User: The target is a CSD domain-containing protein, and the binder is a nanobody. Residues are counted sequentially along each chain.
Target sequence: MPTGTVKWFNTTKGYGFIAPEGGGSDVFVHISAVERSGLTGLADDQKVSFELAEGRDGRQMASDLKLL
Starting binder, the first template: QVQLVESGGGLVQTGGSLRLSCAASGRSISDYIMGWFRQAPGKEREFVSSILVAYDLTFYANSVKGRFTISRDNAKNTVYLQMNSLKAEDTAVYYCAAFDEKVRDYENEKNVLYWGQGTQVTVSS

This is the structural model for those sequences.
Amino acid sequence: MPTGTVKWFNTTKGYGFIAPEGGGSDVFVHISAVERSGLTGLADDQKVSFELAEGRDGRQMASDLKLL
Amino acid sequence: QVQLVESGGGLVQTGGSLRLSCAASGRSISDYIMGWFRQAPGKEREFVSSILVAYDLTFYANSVKGRFTISRDNAKNTVYLQMNSLKAEDTAVYYCAAFDEKVRDYENEKNVLYWGQGTQVTVSS
């Protein structure tokens, strides 16, 4: 199960990035996925678990977020 | 290592429309936040619009919301700014800009990696 640390999230602009545990490219997260996970936002440095979903342009993004 | 070339500027009457283009070479625009800034005579350069290309996520300065639309064509490696309902205060040199995709503050021109040379837009009444 993918885990990572929130690099930053901007609630007003509606997106942010998660630094995956173990390295690799930062993972995009949209506010719609945060809200669908029952959350109101993400704090810098918050540890999370997530699933990877494929976006419209083939880029991966985070879904099914849980605070750790 | 990225070159940006703007085009599409010109003279237009108030209420008119123009479409600016920013053709990029060197790397894919999908690796960047692409944006537009503008500088009117005697003023500091200001943020207009940006797009997080890989995710098609767009942002606008309050002064242009509802009138300007940023878009991209990945096949042509080009970003566009459709400017409608133009006003005299939109007169400026418009600059294309590229930021690292993961930059937190893409409204700050000091974070720009690559600039275009600018294209003049003049709106007359």
Every structure and every binding effect discussed here is computed; none has been measured in a laboratory. Take Y55L + E107Q first. Y55, in CDR2, lies against the target's F28, R59 and M61, and E107, in CDR3, forms a salt bridge with the target's K13. What does the pair do?

Expert: It is predicted to impair binding, by a large margin, so the template stays as it is. The model finds no reliable placement for either new side chain, so there are no new contacts to compare. Leucine lacks tyrosine's aromatic ring and hydroxyl, and glutamine lacks glutamate's charge; either loss could plausibly hurt, and this variant can't separate them.

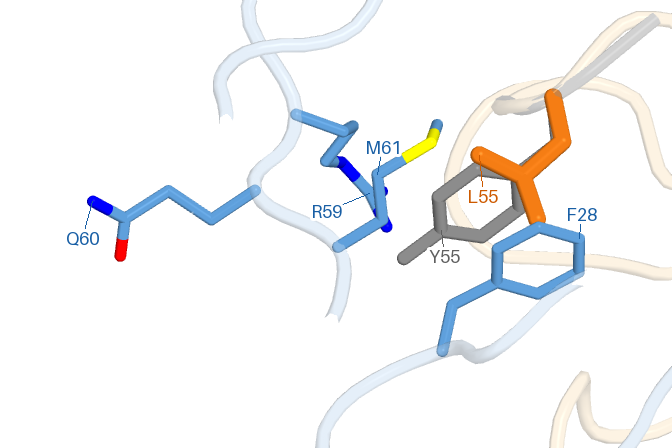
Y55L, with the old side chain in gray, the new one in orange and the target's F28, R59, Q60 and M61 in blue, the variant being laid onto the earlier design's pose. Dashes in these pictures mark polar contacts in a single prediction; the description keeps to bonds found in a majority of the models.

User: Next, L57F. L57 is also in CDR2, where it meets the target's Y15, F28 and H30. Does an aromatic ring suit a spot with so many rings around it?

Expert: The predicted effect is negative, and plainly so. The template keeps L57. Phenylalanine is hydrophobic too, but it is bulkier than leucine, and the model can't place it with confidence. Lack of room is a possible reason, though without a dependable pose it remains a guess.

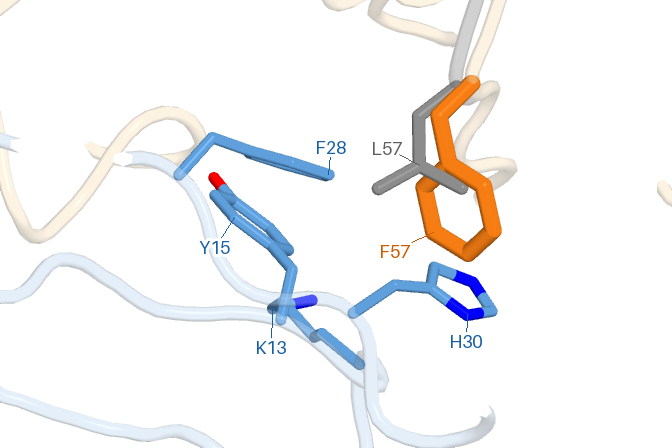
L57F beside the target's K13, Y15, F28 and H30, with the variant laid onto the earlier design's pose.

User: Now two substitutions together, F59W + E101L. F59, in CDR2, rests on the target's K13 and Y15. E101, in CDR3, makes a salt bridge with the target's R59.

Expert: Predicted affinity is essentially unchanged, so the variant isn't carried forward. W59 still covers K13 and Y15, and adds a hydrogen bond to the backbone of K13. L101 has only light contact with the target's Y15, F17 and R59, and the salt bridge is gone. Elsewhere, the backbone of V103 gains a hydrogen bond to Y15, while L52 loses F28, L57 loses Y15 and K102 loses D26. The gains and losses may roughly cancel, but the pair doesn't show what each substitution contributes.

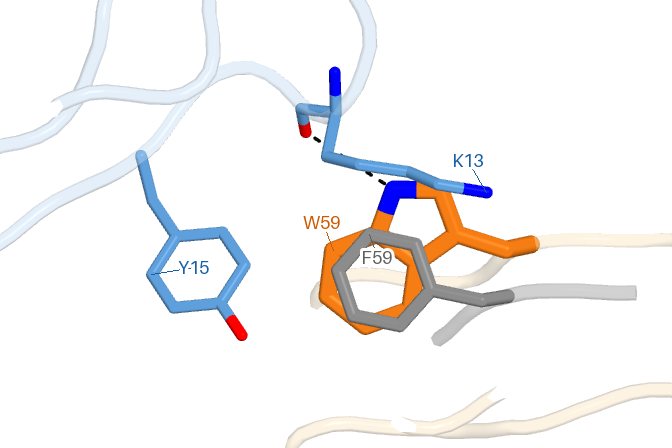
F59W beside the target's K13 and Y15.

User: Back to position 57, with the template's leucine still touching the target's Y15, F28 and H30. What about a charged residue, L57D?

Expert: This substitution is computed to be unfavorable, a plain loss, and L57 stays. No trustworthy pose emerges for D57. Aspartate is charged and water-loving, so it is probably a poor replacement for a hydrophobic side chain beside Y15 and F28.

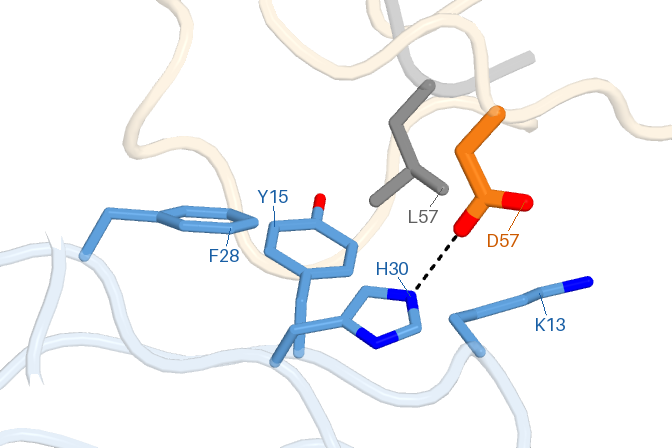
L57D beside the target's K13, Y15, F28 and H30.

User: Consider K102D in CDR3. K102 lies along the target's F17 and D26, and the substitution reverses its charge.

Expert: The variant is predicted to improve binding, a plain gain, and becomes the new template. D102 forms a salt bridge with the target's K7, its backbone hydrogen-bonds to W8, and it keeps its contact with F17. One drawback is that it sits close to D26, which is also negative. The likely benefit is the pairing of opposite charges with K7, which seems to outweigh that repulsion.

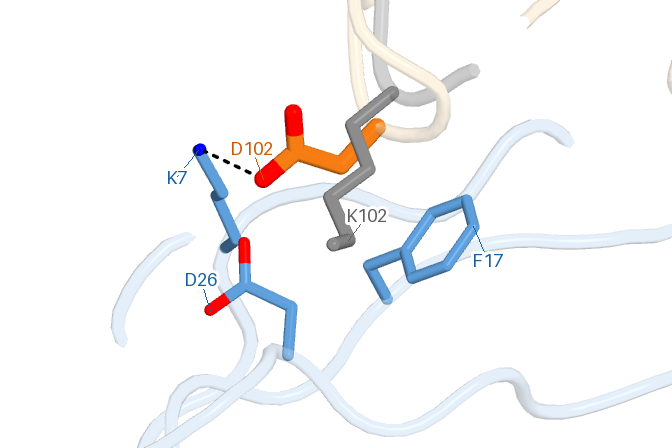
K102D beside the target's K7, F17 and D26.

User: With D102 in the template, try R104G. R104, in CDR3, lies against the target's W8 and forms a salt bridge with D44.

Expert: A large predicted loss follows, and R104 is retained. The model has no dependable pose for the variant at this position. Glycine has no side chain to cover W8 or carry a charge to D44, so losing both roles is the probable cause.

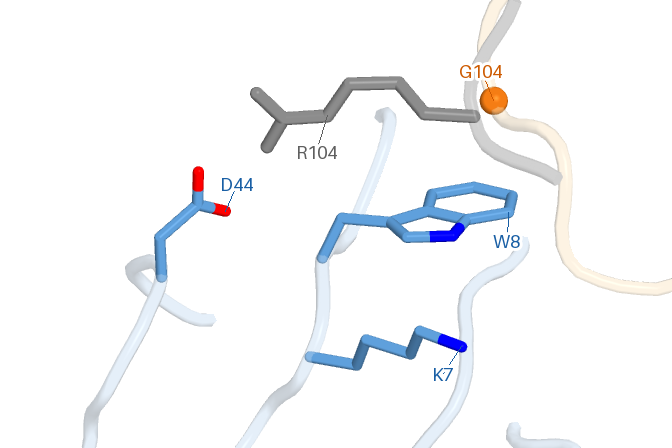
R104G beside the target's K7, W8 and D44.

User: What if proline replaces two CDR3 residues at once, E101P + R104P? E101 pairs with the target's R59, and R104 has the same W8 and D44 contacts as before.

Expert: Predicted affinity is plainly lower, and the template doesn't change. P104 still lies against W8, but P101 makes only slight contact with W8, Y15 and F17. Both salt bridges disappear. The backbone hydrogen bonds from S30 to R59 and from D102 to W8 are lost as well, though D102 gains another hydrogen bond to W8. Proline is uncharged, so the missing charge pairs probably matter, but the result belongs to the two substitutions jointly.

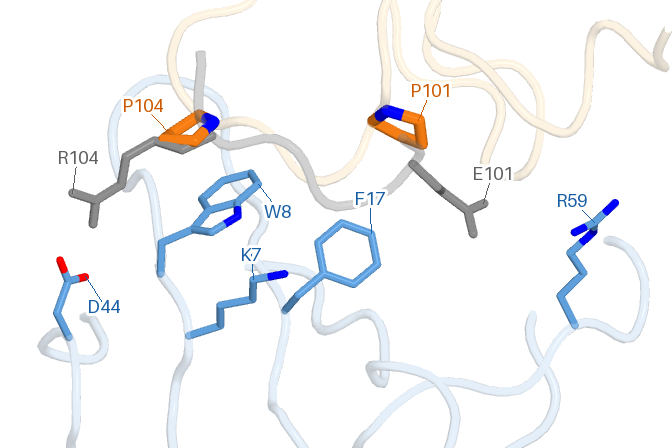
E101P + R104P beside the target's K7, W8, F17, D44 and R59.

User: L52V is a gentler change. L52, in CDR2, fits against the target's Y15 and F28, and valine is also hydrophobic, just smaller.

Expert: Even so, it is predicted to impair binding, and plainly. L52 remains in the template. V52 keeps its contact with Y15 but no longer reaches F28. The shorter side chain probably covers too little of the aromatic surface.

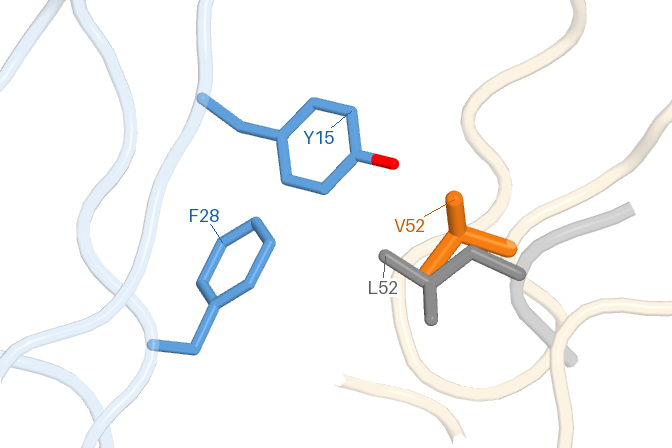
L52V beside the target's Y15 and F28.

User: Next is I33T + L57V. I33, in CDR1, has only a faint contact with the target's Y15. L57 now lies against Y15 and F28.

Expert: The pair is computed to be favorable, a plain gain, and both substitutions enter the template. T33 has no steady contact with the target, and V57 keeps F28 but not Y15. Meanwhile L52 gains contact with F17. These contacts don't clearly explain the improvement, and neither substitution can claim it alone.

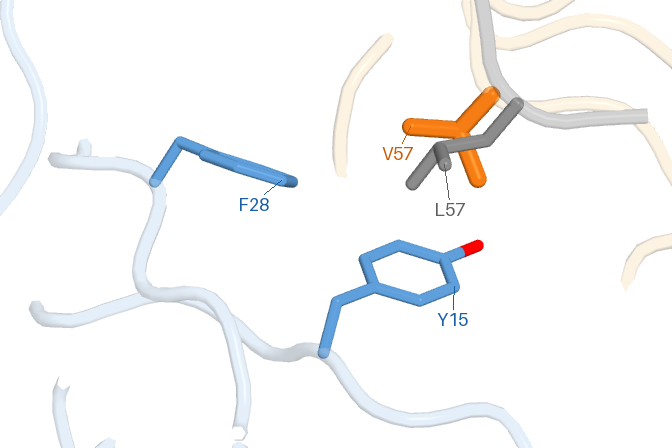
L57V beside the target's Y15 and F28.

User: The template now has T33, V57 and D102. Return to R104, which still covers the target's W8 and pairs with D44, and make it R104M: long, but uncharged.

Expert: The predicted effect is negative and large, so R104 stays. M104 does keep the contact with W8, but the salt bridge to D44 is lost. Elsewhere, V57 picks up Y15 and L52 drops F17. Since methionine preserves the W8 contact, the missing positive charge is the likeliest reason for the loss.

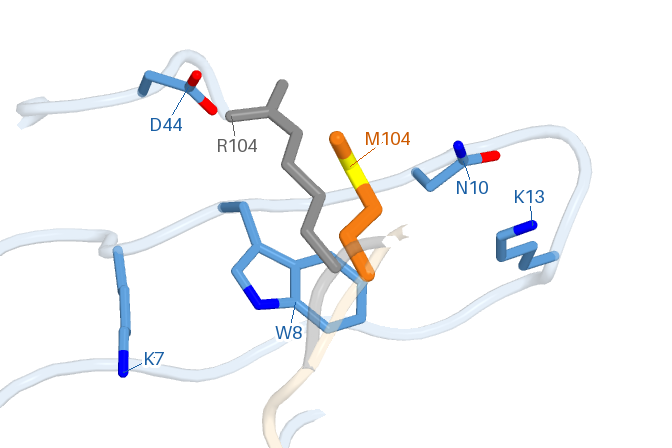
R104M beside the target's K7, W8, N10, K13 and D44.

User: Y106F removes a single hydroxyl. Y106, in CDR3, lies against the target's K13 and also hydrogen-bonds to it.

Expert: Binding is predicted to improve, a plain gain, and F106 joins the template. The new ring still rests on K13, while the hydrogen bond is gone. The listed contacts don't explain why losing a bond should help; they show only that the model doesn't need it.

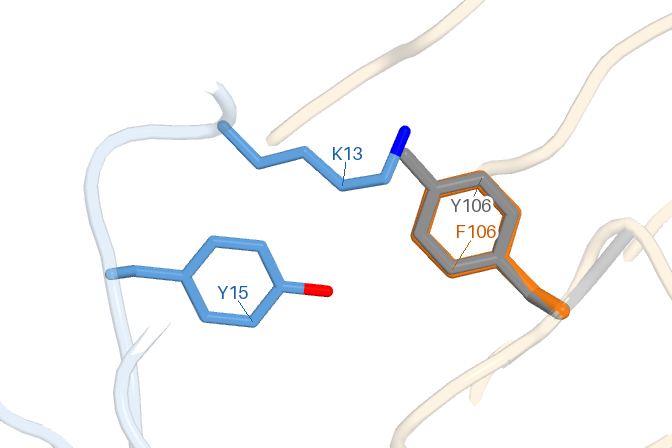
Y106F beside the target's K13 and Y15.

User: Now D102Q + V103E, neighbors in CDR3. D102 has its salt bridge with the target's K7, a backbone hydrogen bond to W8, contact with F17 and the awkward closeness to D26. V103 touches W8 and Y15 lightly.

Expert: There is a large predicted loss, and the template is kept. Q102 hydrogen-bonds to K7 and D26 and still lies against F17, but the salt bridge and the backbone bond to W8 are gone. E103 has just a light contact with Y15. Y55 gains F17 but loses its hydrogen bond to the backbone of Q60, and L52 loses F17. Neutral glutamine can't replace the charge pairing with K7, which may be part of the cause, but the share due to V103E is unknown.

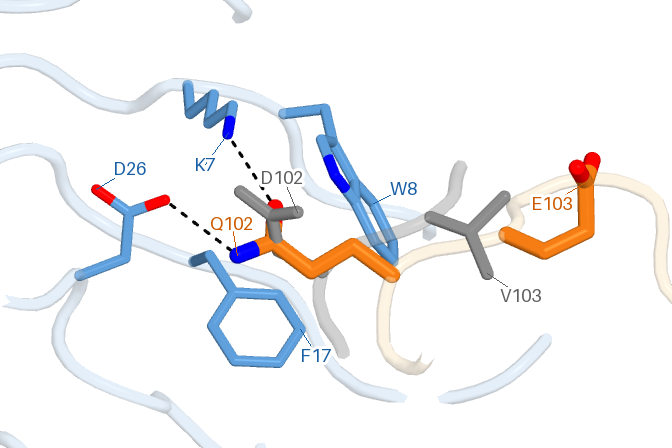
D102Q + V103E beside the target's K7, W8, F17 and D26.

User: One more replacement for the arginine that meets the target's W8 and D44: R104S, small and polar.

Expert: Predicted affinity is much lower, and R104 is kept again. The model can't settle on a pose for S104. Serine is short and neutral, so it probably can't do either of arginine's jobs.

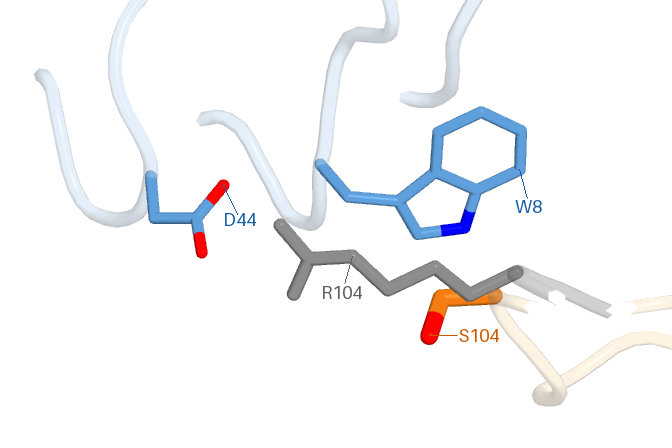
R104S beside the target's W8 and D44, with the variant laid onto the earlier design's pose.

User: S30K + L52P changes CDR1 and CDR2 together. The backbone of S30 hydrogen-bonds to the target's R59, and L52 now fits against Y15, F17 and F28.

Expert: The pair is computed to be strongly unfavorable and is dropped. K30 has only a weak contact with R59, without the backbone hydrogen bond, and P52 keeps Y15 but loses F17 and F28. New contacts from V53 to R59 and from F106 to Y15 don't rescue it. Lysine and arginine are both positive, and proline is smaller than leucine, so either substitution could contribute.

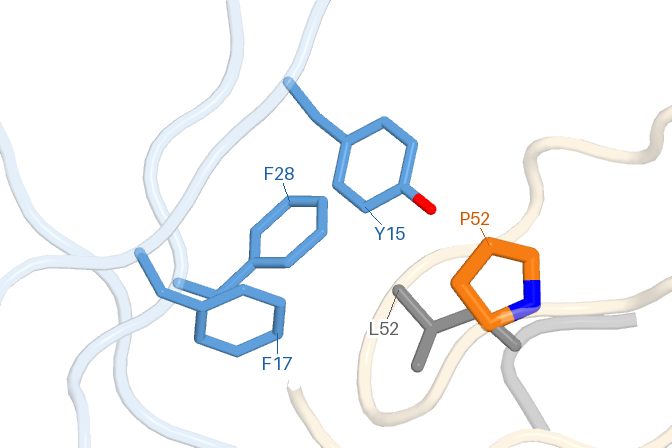
L52P beside the target's Y15, F17 and F28.

User: V103T swaps a hydrophobic side chain for a polar one of similar size. V103 has only light contact with the target's W8 and Y15. Does it matter?

Expert: It does in the model: binding is predicted to be plainly weaker, and V103 stays. T103 keeps a light touch on W8 and loses the one on Y15. The added polarity may suit this spot poorly, though such small contact changes explain little.

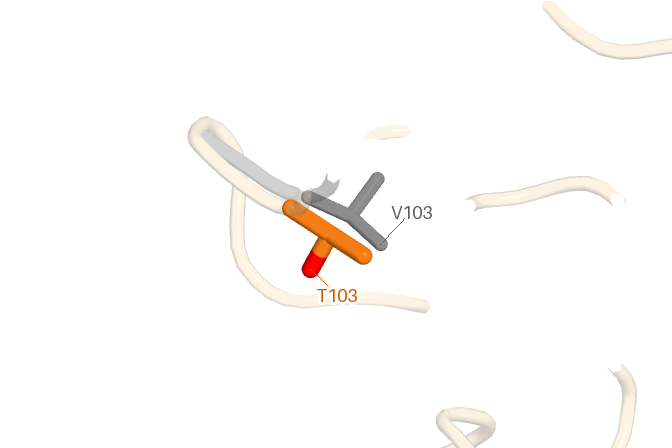
V103T, with no target residue close enough to be drawn.

User: Then Y55D. In the template, Y55 covers the target's F28, R59 and M61, and its side chain hydrogen-bonds to the backbone of Q60. Could an acid pair with R59 instead?

Expert: The prediction is a large loss, so Y55 remains. D55 has no reliable pose, and no salt bridge to R59 can be claimed. Aspartate has no aromatic ring to spread over F28 and M61, which is probably what costs it.

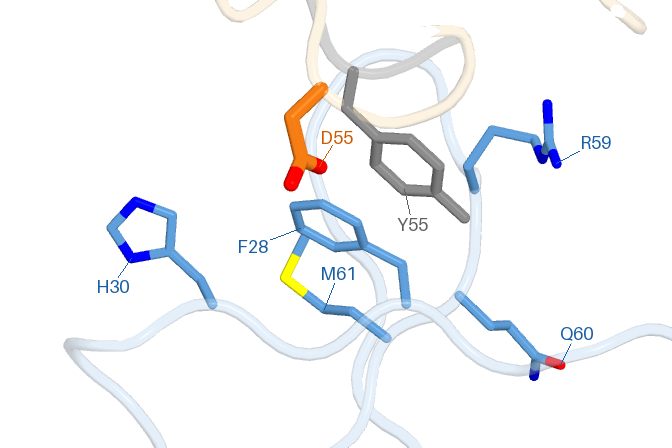
Y55D beside the target's F28, H30, R59, Q60 and M61, with the variant laid onto the earlier design's pose.

User: Which sequence is the overall best, and what does it carry?

Expert: It is the template with I33T, L57V, K102D and Y106F, and its predicted affinity is far higher than the starting design's.
Best design: QVQLVESGGGLVQTGGSLRLSCAASGRSISDYTMGWFRQAPGKEREFVSSILVAYDVTFYANSVKGRFTISRDNAKNTVYLQMNSLKAEDTAVYYCAAFDEDVRDFENEKNVLYWGQGTQVTVSS

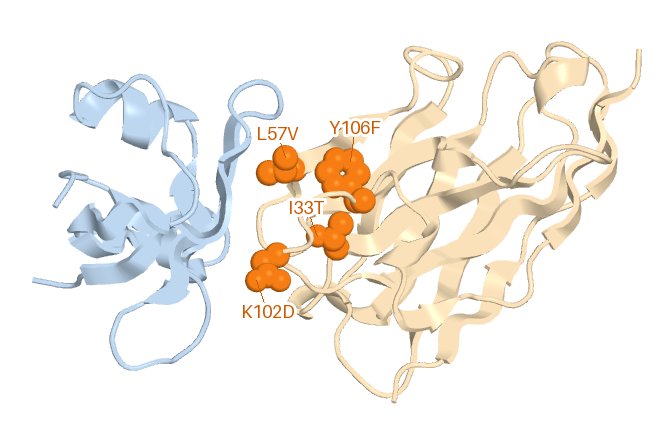
The whole final complex, with the target in pale blue, the binder in pale orange and the side chains that differ from the start as orange spheres.

User: So what does this target want from a binder?

Expert: The predictions favor an arginine at 104 above all. It covers the target's W8 and pairs with D44; glycine, methionine and serine each bring a large predicted loss, and proline does worse too, though alongside E101P. Methionine's failure suggests that contact with W8 isn't enough without the positive charge.

In CDR2, they favor tyrosine at 55, over F28, R59 and M61, and leucine at 52, against Y15, F17 and F28. Aspartate at 55 and valine at 52 each fail alone; the leucine at 55 and the proline at 52 were tried only in pairs. Position 57 seems to want a modest aliphatic side chain: phenylalanine and aspartate are both unfavorable, while valine is accepted, though only tested together with I33T.

In CDR3, an acid at 102 suits the target's K7, despite D26 nearby. Phenylalanine is preferred to tyrosine at 106, beside K13, and valine to threonine at 103. E101 pairs with R59, but its worth is less certain, since its loss came with no net change when F59W was present. E107, F59 and S30 were changed only in company, so their separate value stays open.

What to avoid, on these predictions, is removing the charge at 104, shrinking the side chain at 52, or putting an acid at 55 or 57, where the target offers mostly aromatic and hydrophobic surface.